Nanobody mutations against a bacterial DUF302 domain-containing protein

The site on this bacterial DUF302 domain-containing protein posed a mixed chemical problem. Its largely helical surface placed nonpolar side chains among acidic and basic ones, so a binder had to cover the former while leaving the latter with polar partners or water. All structures and binding effects described here were predicted by computation, and none was measured.

Target sequence: MSVNCNYGFGCSVDFSFEGTIEKIEQLLDKRGFRVHTQLKLHDIVGDDADCSFGRYIILGACNPEFAQQLFKADPNIGLLMPCNIVVYELQSGGCRVMIKDPARIMDMISSPVAIEASINVKALLEEVIEELS

Starting nanobody: QVQLVETGGGLVQAGGSLRLSCAASGNVFRIYVAGWFRQAPGKQRELVAAIKSSGRTIYADSVKGRFTISRDNTKGSVYLQMNSLKPEDTAVYYCAAIILNSDGSLRVYWGRGTQVTVSS

Co-folded model of the target and the binder:
Amino acid sequence: MSVNCNYGFGCSVDFSFEGTIEKIEQLLDKRGFRVHTQLKLHDIVGDDADCSFGRYIILGACNPEFAQQLFKADPNIGLLMPCNIVVYELQSGGCRVMIKDPARIMDMISSPVAIEASINVKALLEEVIEELS
Amino acid sequence: QVQLVETGGGLVQAGGSLRLSCAASGNVFRIYVAGWFRQAPGKQRELVAAIKSSGRTIYADSVKGRFTISRDNTKGSVYLQMNSLKPEDTAVYYCAAIILNSDGSLRVYWGRGTQVTVSS
Repeated sequence: MSVNCNYGFGCSVDFSFEGTIEKIEQLLDKRGFRVHTQLKLHDIVGDDADCSFGRYIILGACNPEFAQQLFKADPNIGLLMPCNIVVYELQSGGCRVMIKDPARIMDMISSPVAIEASINVKALLEEVIEELS
Repeated sequence: QVQLVETGGGLVQAGGSLRLSCAASGNVFRIYVAGWFRQAPGKQRELVAAIKSSGRTIYADSVKGRFTISRDNTKGSVYLQMNSLKPEDTAVYYCAAIILNSDGSLRVYWGRGTQVTVSS
């Protein structure tokens, strides 16, 4: 259920790939995040016999209020945005959802406003994963 | 279940000092990032001070030189020393922490807040 790695947190779900993406978008929208970019990695890398997962999509989500705070503090903060969310099919069935963890990049941030925004974004994304699981 | 509890708030005269403490209840492995936020009446909650995983500290301009954040990972505690207090520092002060749990997860926790009132 709960899954963690050095740069992300998430969960596994029993929804279809399309259903998982739809649910994630709904939970993000509820908290003011909108998905602005999508990268269907499975279309780019093709059929690789060494892949241990099925379809794989990278979603880029932003909340405008926090984005405004971050860019005001540092215009180069765009290198650390958007909030990347990955969804991929598991061989066992269902999907894995992982979110880039804002906490792991805070040591690279020196602005108080950007730290504040990052803490708040992380709390909201934790709620998304809790409601999804 | 981890919970953060703030103590040390109260009424103080301008120019005085207070020390806020934030203690984590439950099985806390380590405080990874911690911060103090404040919310004055009619205002948005704002970051006052933070201490990052590296130990480096960050302060809002309005409190630099007067406030000091620290932590004790052994006790699971975070502190805010507030000196040279001004009436403008009057607010509810909230502790926030990103805590590394024993299962390897990093999670955000918020305290319930403690009132600080600075009289002129």

Numbering is sequential along each chain. Initially, binder framework residues F37 and L47 covered target P112, I115, E116 and I119. CDR1 met target A103 and M106, CDR2 gathered around target D107, and CDR3 lay along target K122, A123 and E126. Each variant was compared with the template, the best design up to that point. All mutations were in the binder.

1. I58V, in CDR2, ranked better and became the template. The smaller valine kept isoleucine's contacts with target P112 and I115 but left S110. Binder K52 gained contact with target I115 and lost its hydrogen bond to the D107 backbone. A shorter branched side chain apparently sufficed for this nonpolar patch and may have made room for the lysine.

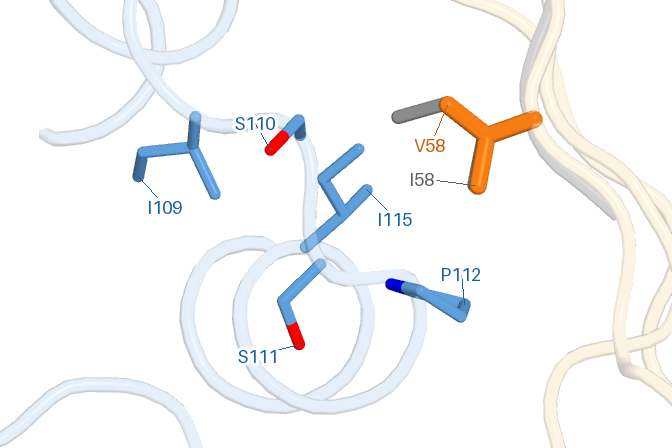
I58V beside target S110, P112 and I115, with the old side chain gray, the new one orange and target residues blue. Dashes in these pictures mark polar contacts in a single prediction; the text follows the consensus of the predictions, so the two can differ.

2. The CDR3 mutation L106N ranked worse. Leucine had rested against target A103 and R104. Asparagine gave up that packing, hydrogen bonded to target D101 and K122, and retained the backbone bond to K122. Binder S53 and S54 also lost their backbone bonds to target D107. The new polar contacts seemingly did not compensate, and leucine stayed.

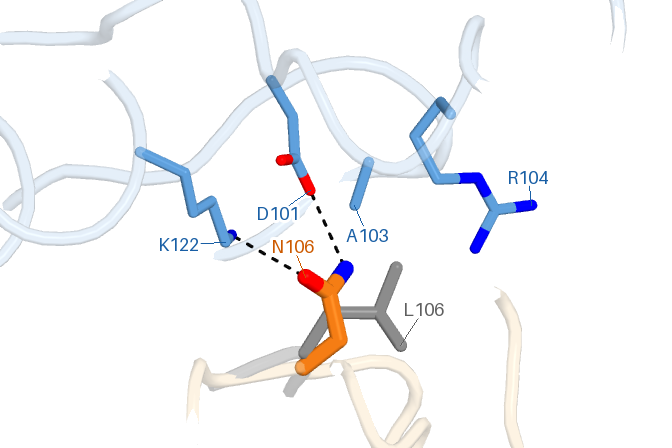
L106N with target D101, A103, R104 and K122.

3. With L106I, the design ranked far worse. Isoleucine preserved the target R104 contact and the backbone bond to K122 but missed A103, while binder K52 and S53 lost contacts with target D107. Nonpolar character alone was therefore insufficient, and branching next to the backbone may have fitted poorly.

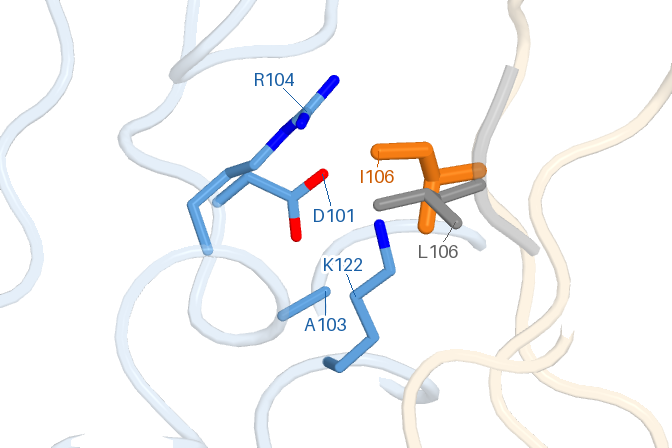
L106I among target D101, A103, R104 and K122.

4. Y32Q, in CDR1, ranked far worse. Tyrosine had only grazed target A103 and R104 in the template, yet the glutamine variant could not be placed reliably on the target. Such light contacts did not explain the loss, although the ring may have supported the binder's loop conformation.

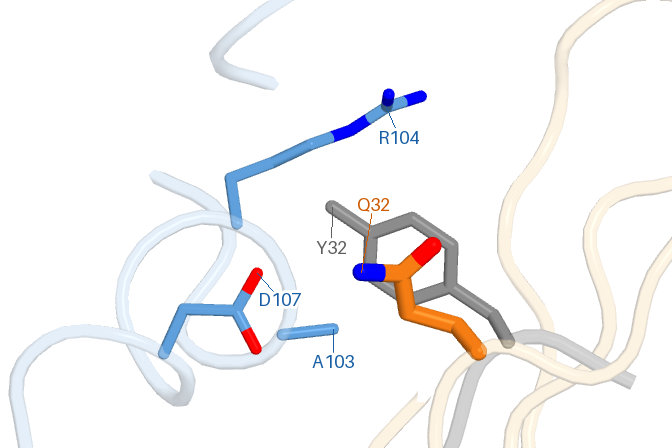
Y32Q near target A103, R104 and D107.

5. The CDR3 pair G104D/S105L ranked far worse. Aspartate made a backbone hydrogen bond to target N4, where glycine had had no stable contact. Leucine only brushed target S2 and N4, little more than serine had done. Meanwhile, binder S53 and S54 lost their backbone bonds to target D107. A peripheral gain thus accompanied a central loss, for which neither mutation could be singled out.

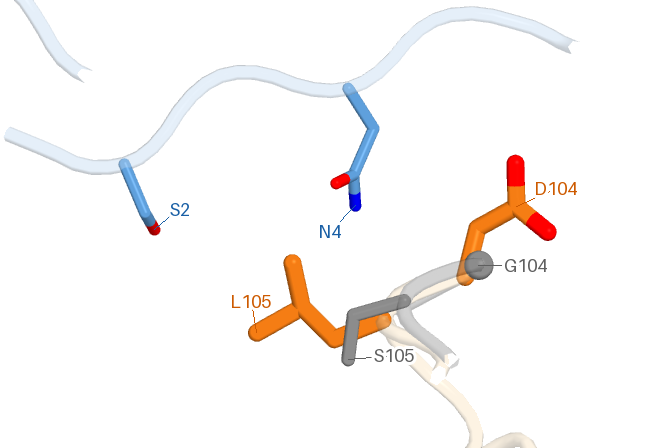
G104D/S105L next to target S2 and N4.

6. S54N ranked better and joined I58V in the template. At this CDR2 position, serine had hydrogen bonded to target D107 through both backbone and side chain. Asparagine kept the backbone bond and replaced the other with packing against D107, while binder K52 regained its bond to the D107 backbone. The larger polar side chain probably fitted the aspartate more closely.

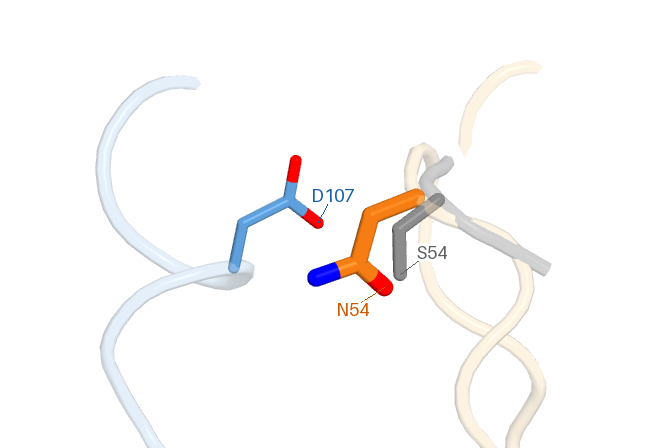
S54N beside target D107.

7. On the updated template, L106N ranked far worse. Asparagine again exchanged leucine's packing against target A103 and R104 for hydrogen bonds to D101 and K122, but this time the backbone bond to K122 also disappeared. Binder N54 lost its backbone bond to target D107, and binder W110 left target I119. These wider losses may account for the steeper penalty.

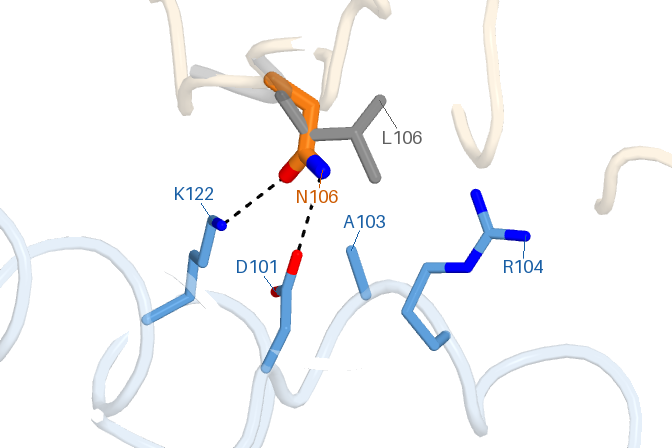
L106N with target D101, A103, R104 and K122 drawn.

8. Shortening a CDR3 side chain with V108A gave a variant that ranked far worse. Valine had nestled against target K122, A123 and E126, with a backbone hydrogen bond to E126. The alanine variant had no dependable binding geometry, suggesting that a methyl group was too small to seat the loop against this helix.

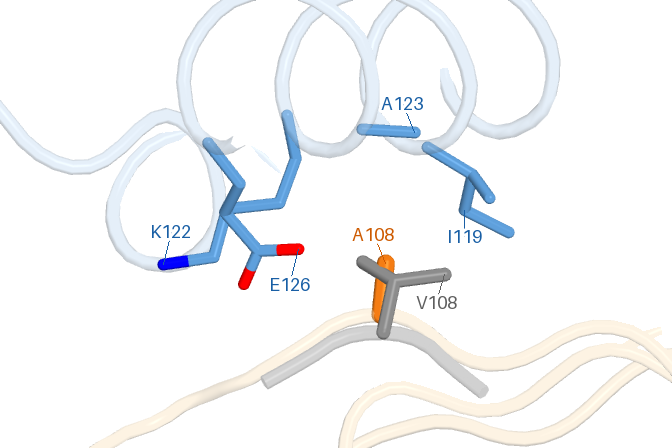
V108A facing target I119, K122, A123 and E126.

9. Y59H/I98L ranked far worse. In CDR2, histidine was as marginal a contact for target P112 as tyrosine had been. In CDR3, leucine retained isoleucine's contacts with target A103 and M106 but lost K122. Binder Y32 also left target A103, and binder N54 lost its packing and backbone bond with target D107. Altered shape at position 98 was a plausible cause, but the mutations were not tested separately.

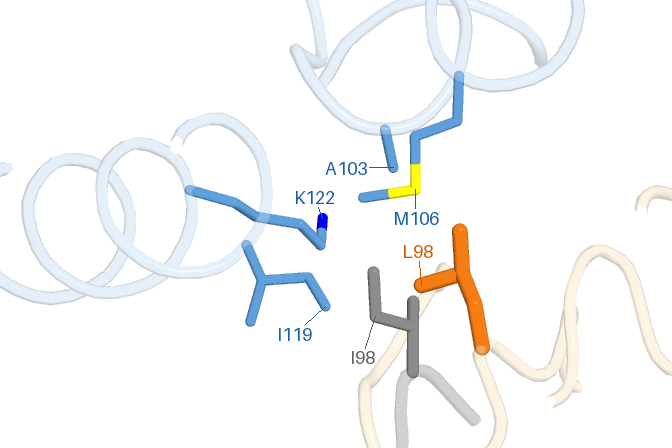
I98L with target A103, M106, I119 and K122.

10. Introducing an aromatic ring through L106F ranked far worse. Phenylalanine kept the target R104 contact and the backbone bond to K122 but lost A103, and binder N54 lost its backbone bond to target D107. Asparagine and isoleucine had likewise missed A103 and disturbed CDR2, which suggested that leucine's particular shape helped both loops sit on the target together.

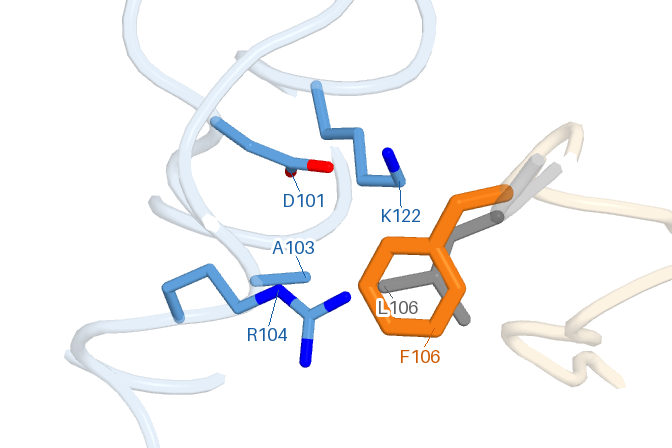
L106F alongside target D101, A103, R104 and K122.

11. The charge-preserving CDR2 mutation K52R ranked far worse. Arginine retained lysine's hydrogen bond to the target I109 backbone and its contact with I115, but neither touched D107 nor bonded to its backbone. Positive charge was evidently not enough, and the bulkier guanidinium group may have suited the space less well.

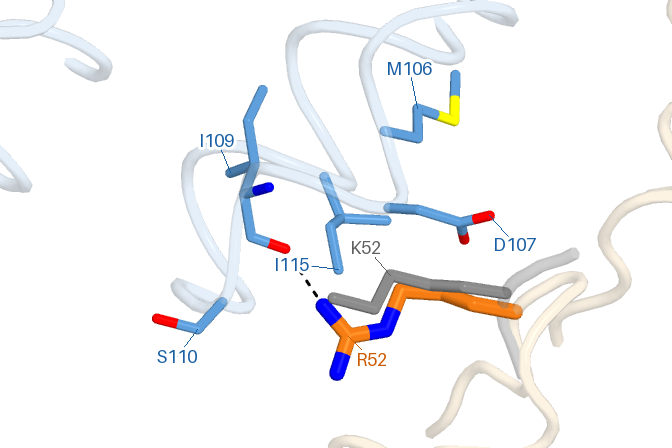
K52R amid target M106, D107, I109, S110 and I115.

12. V108P ranked far worse, and no trustworthy complex was predicted. Proline lacks the amide hydrogen that valine could have donated to target E126, and its ring restricts the backbone. Together with the alanine result, this suggested that valine's packing against target K122, A123 and E126 depended on both its bulk and its conformation.

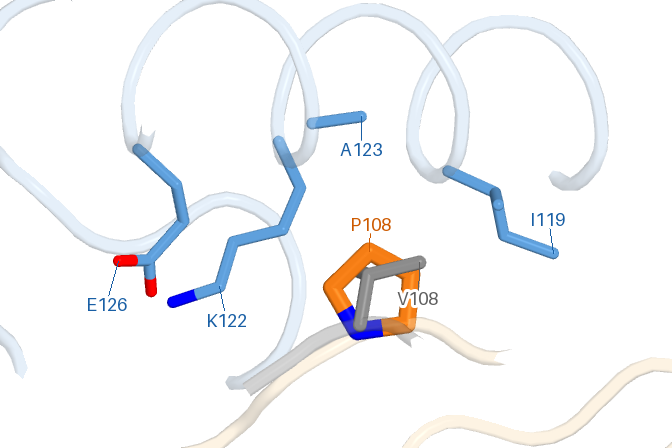
V108P opposite target I119, K122, A123 and E126.

13. S53P/L100Q ranked better, and both mutations were carried forward. In CDR2, proline replaced serine's hydrogen bonds to target D107 with packing. In CDR3, glutamine barely reached target R104, like leucine before it. Binder N54 gained a side-chain bond to target D107, and the backbone of binder G104 bonded to target R104, although binder K52 lost its D107 contacts. Proline may have stiffened CDR2 and glutamine may have suited an exposed position, but their contributions could not be separated.

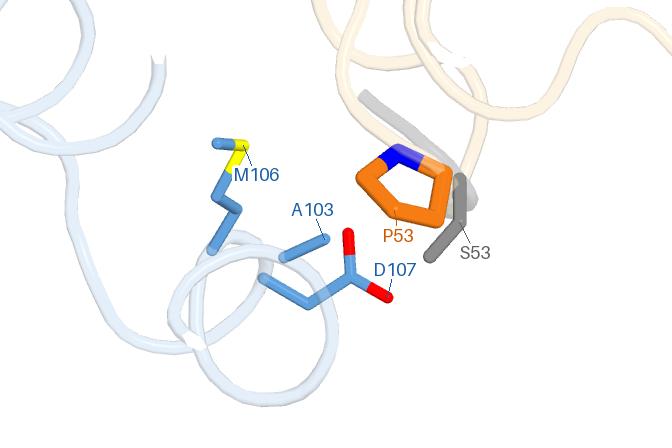
S53P with target A103, M106 and D107.

14. Combining K52F/N54S in CDR2 ranked far worse. Phenylalanine lay against target M106, D107 and I115 but could not make lysine's hydrogen bond to the I109 backbone. Serine kept only a side-chain bond to target D107. Binder Y32, V33 and P53 lost contact with target A103, M106 and D107, respectively, and new bonds from binder R56 to the target backbone apparently failed to compensate.

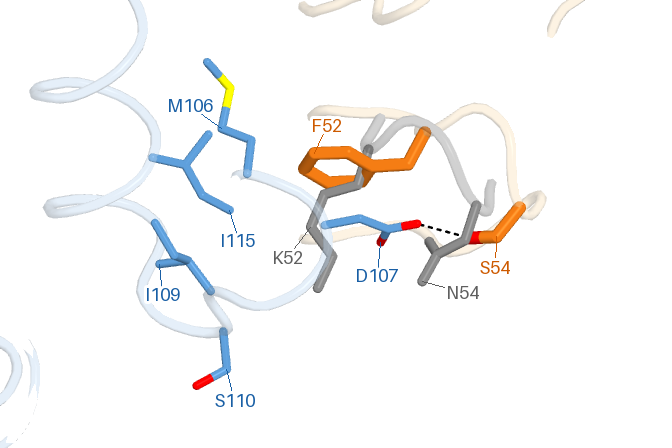
K52F/N54S near target M106, D107, I109, S110 and I115.

15. K52F/S105R ranked far worse. In CDR3, arginine hydrogen bonded to target S2 and contacted N4 and F9, where serine had only skimmed N4. Phenylalanine again traded the bond to the target I109 backbone for packing, and binder Y32, V33 and P53 lost the same contacts as before. The repeated pattern suggested that the ring displaced its neighbors, although K52F was never tested alone.

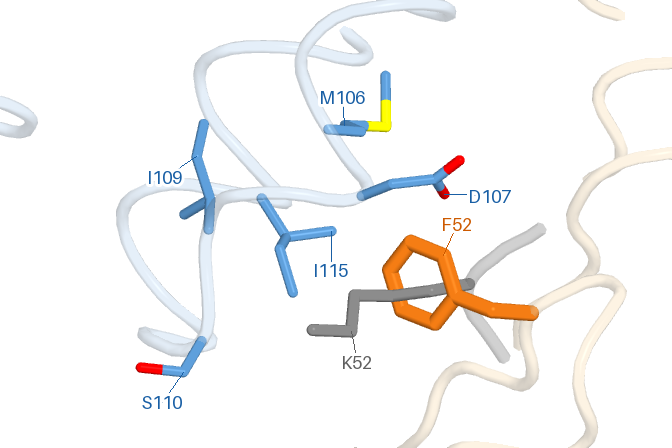
K52F with target M106, D107, I109, S110 and I115.

The best design overall was variant 13, carrying S53P/S54N/I58V/L100Q. It ranked far better than the starting nanobody, and its interface was predicted with confidence.

Final sequence: QVQLVETGGGLVQAGGSLRLSCAASGNVFRIYVAGWFRQAPGKQRELVAAIKPNGRTVYADSVKGRFTISRDNTKGSVYLQMNSLKPEDTAVYYCAAIIQNSDGSLRVYWGRGTQVTVSS

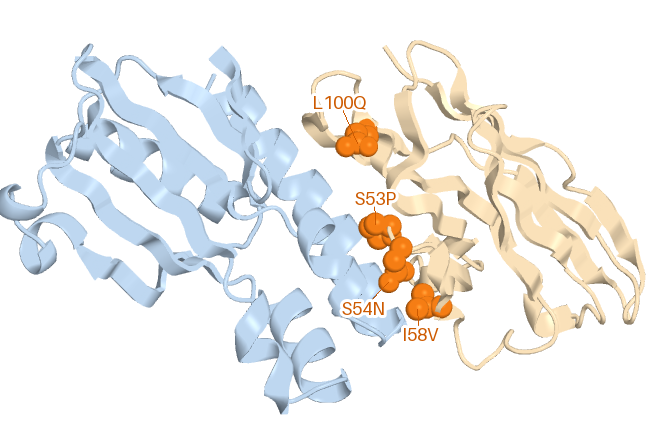
The final complex, with the target pale blue, the binder pale orange and side chains that differ from the start shown as orange spheres.

The predictions favored a binder that covered the target's nonpolar surface with closely fitting side chains. Binder F37, L47, V58 and W110 covered target P112, I115, E116 and I119, with valine preferred to isoleucine at position 58. Binder Y32, V33 and I98 met target A103 and M106. In CDR3, leucine at 106 lay against target R104 and valine at 108 against target K122, A123 and E126, and every substitution tried at either position ranked worse.

Polar contacts completed the modelled interface. Lysine was favored at binder position 52, bonding to the target I109 backbone, and asparagine at 54, engaging target D107 beside P53, which was favored in combination with Q100. Binder R107, never mutated, formed salt bridges with target E126 and E130. The predictions argued against removing the ring at binder position 32, enlarging 52, reshaping 106, or placing alanine or proline at 108. They also disfavored variants that gained outlying contacts near target S2 and N4 while loosening CDR2's hold on target D107.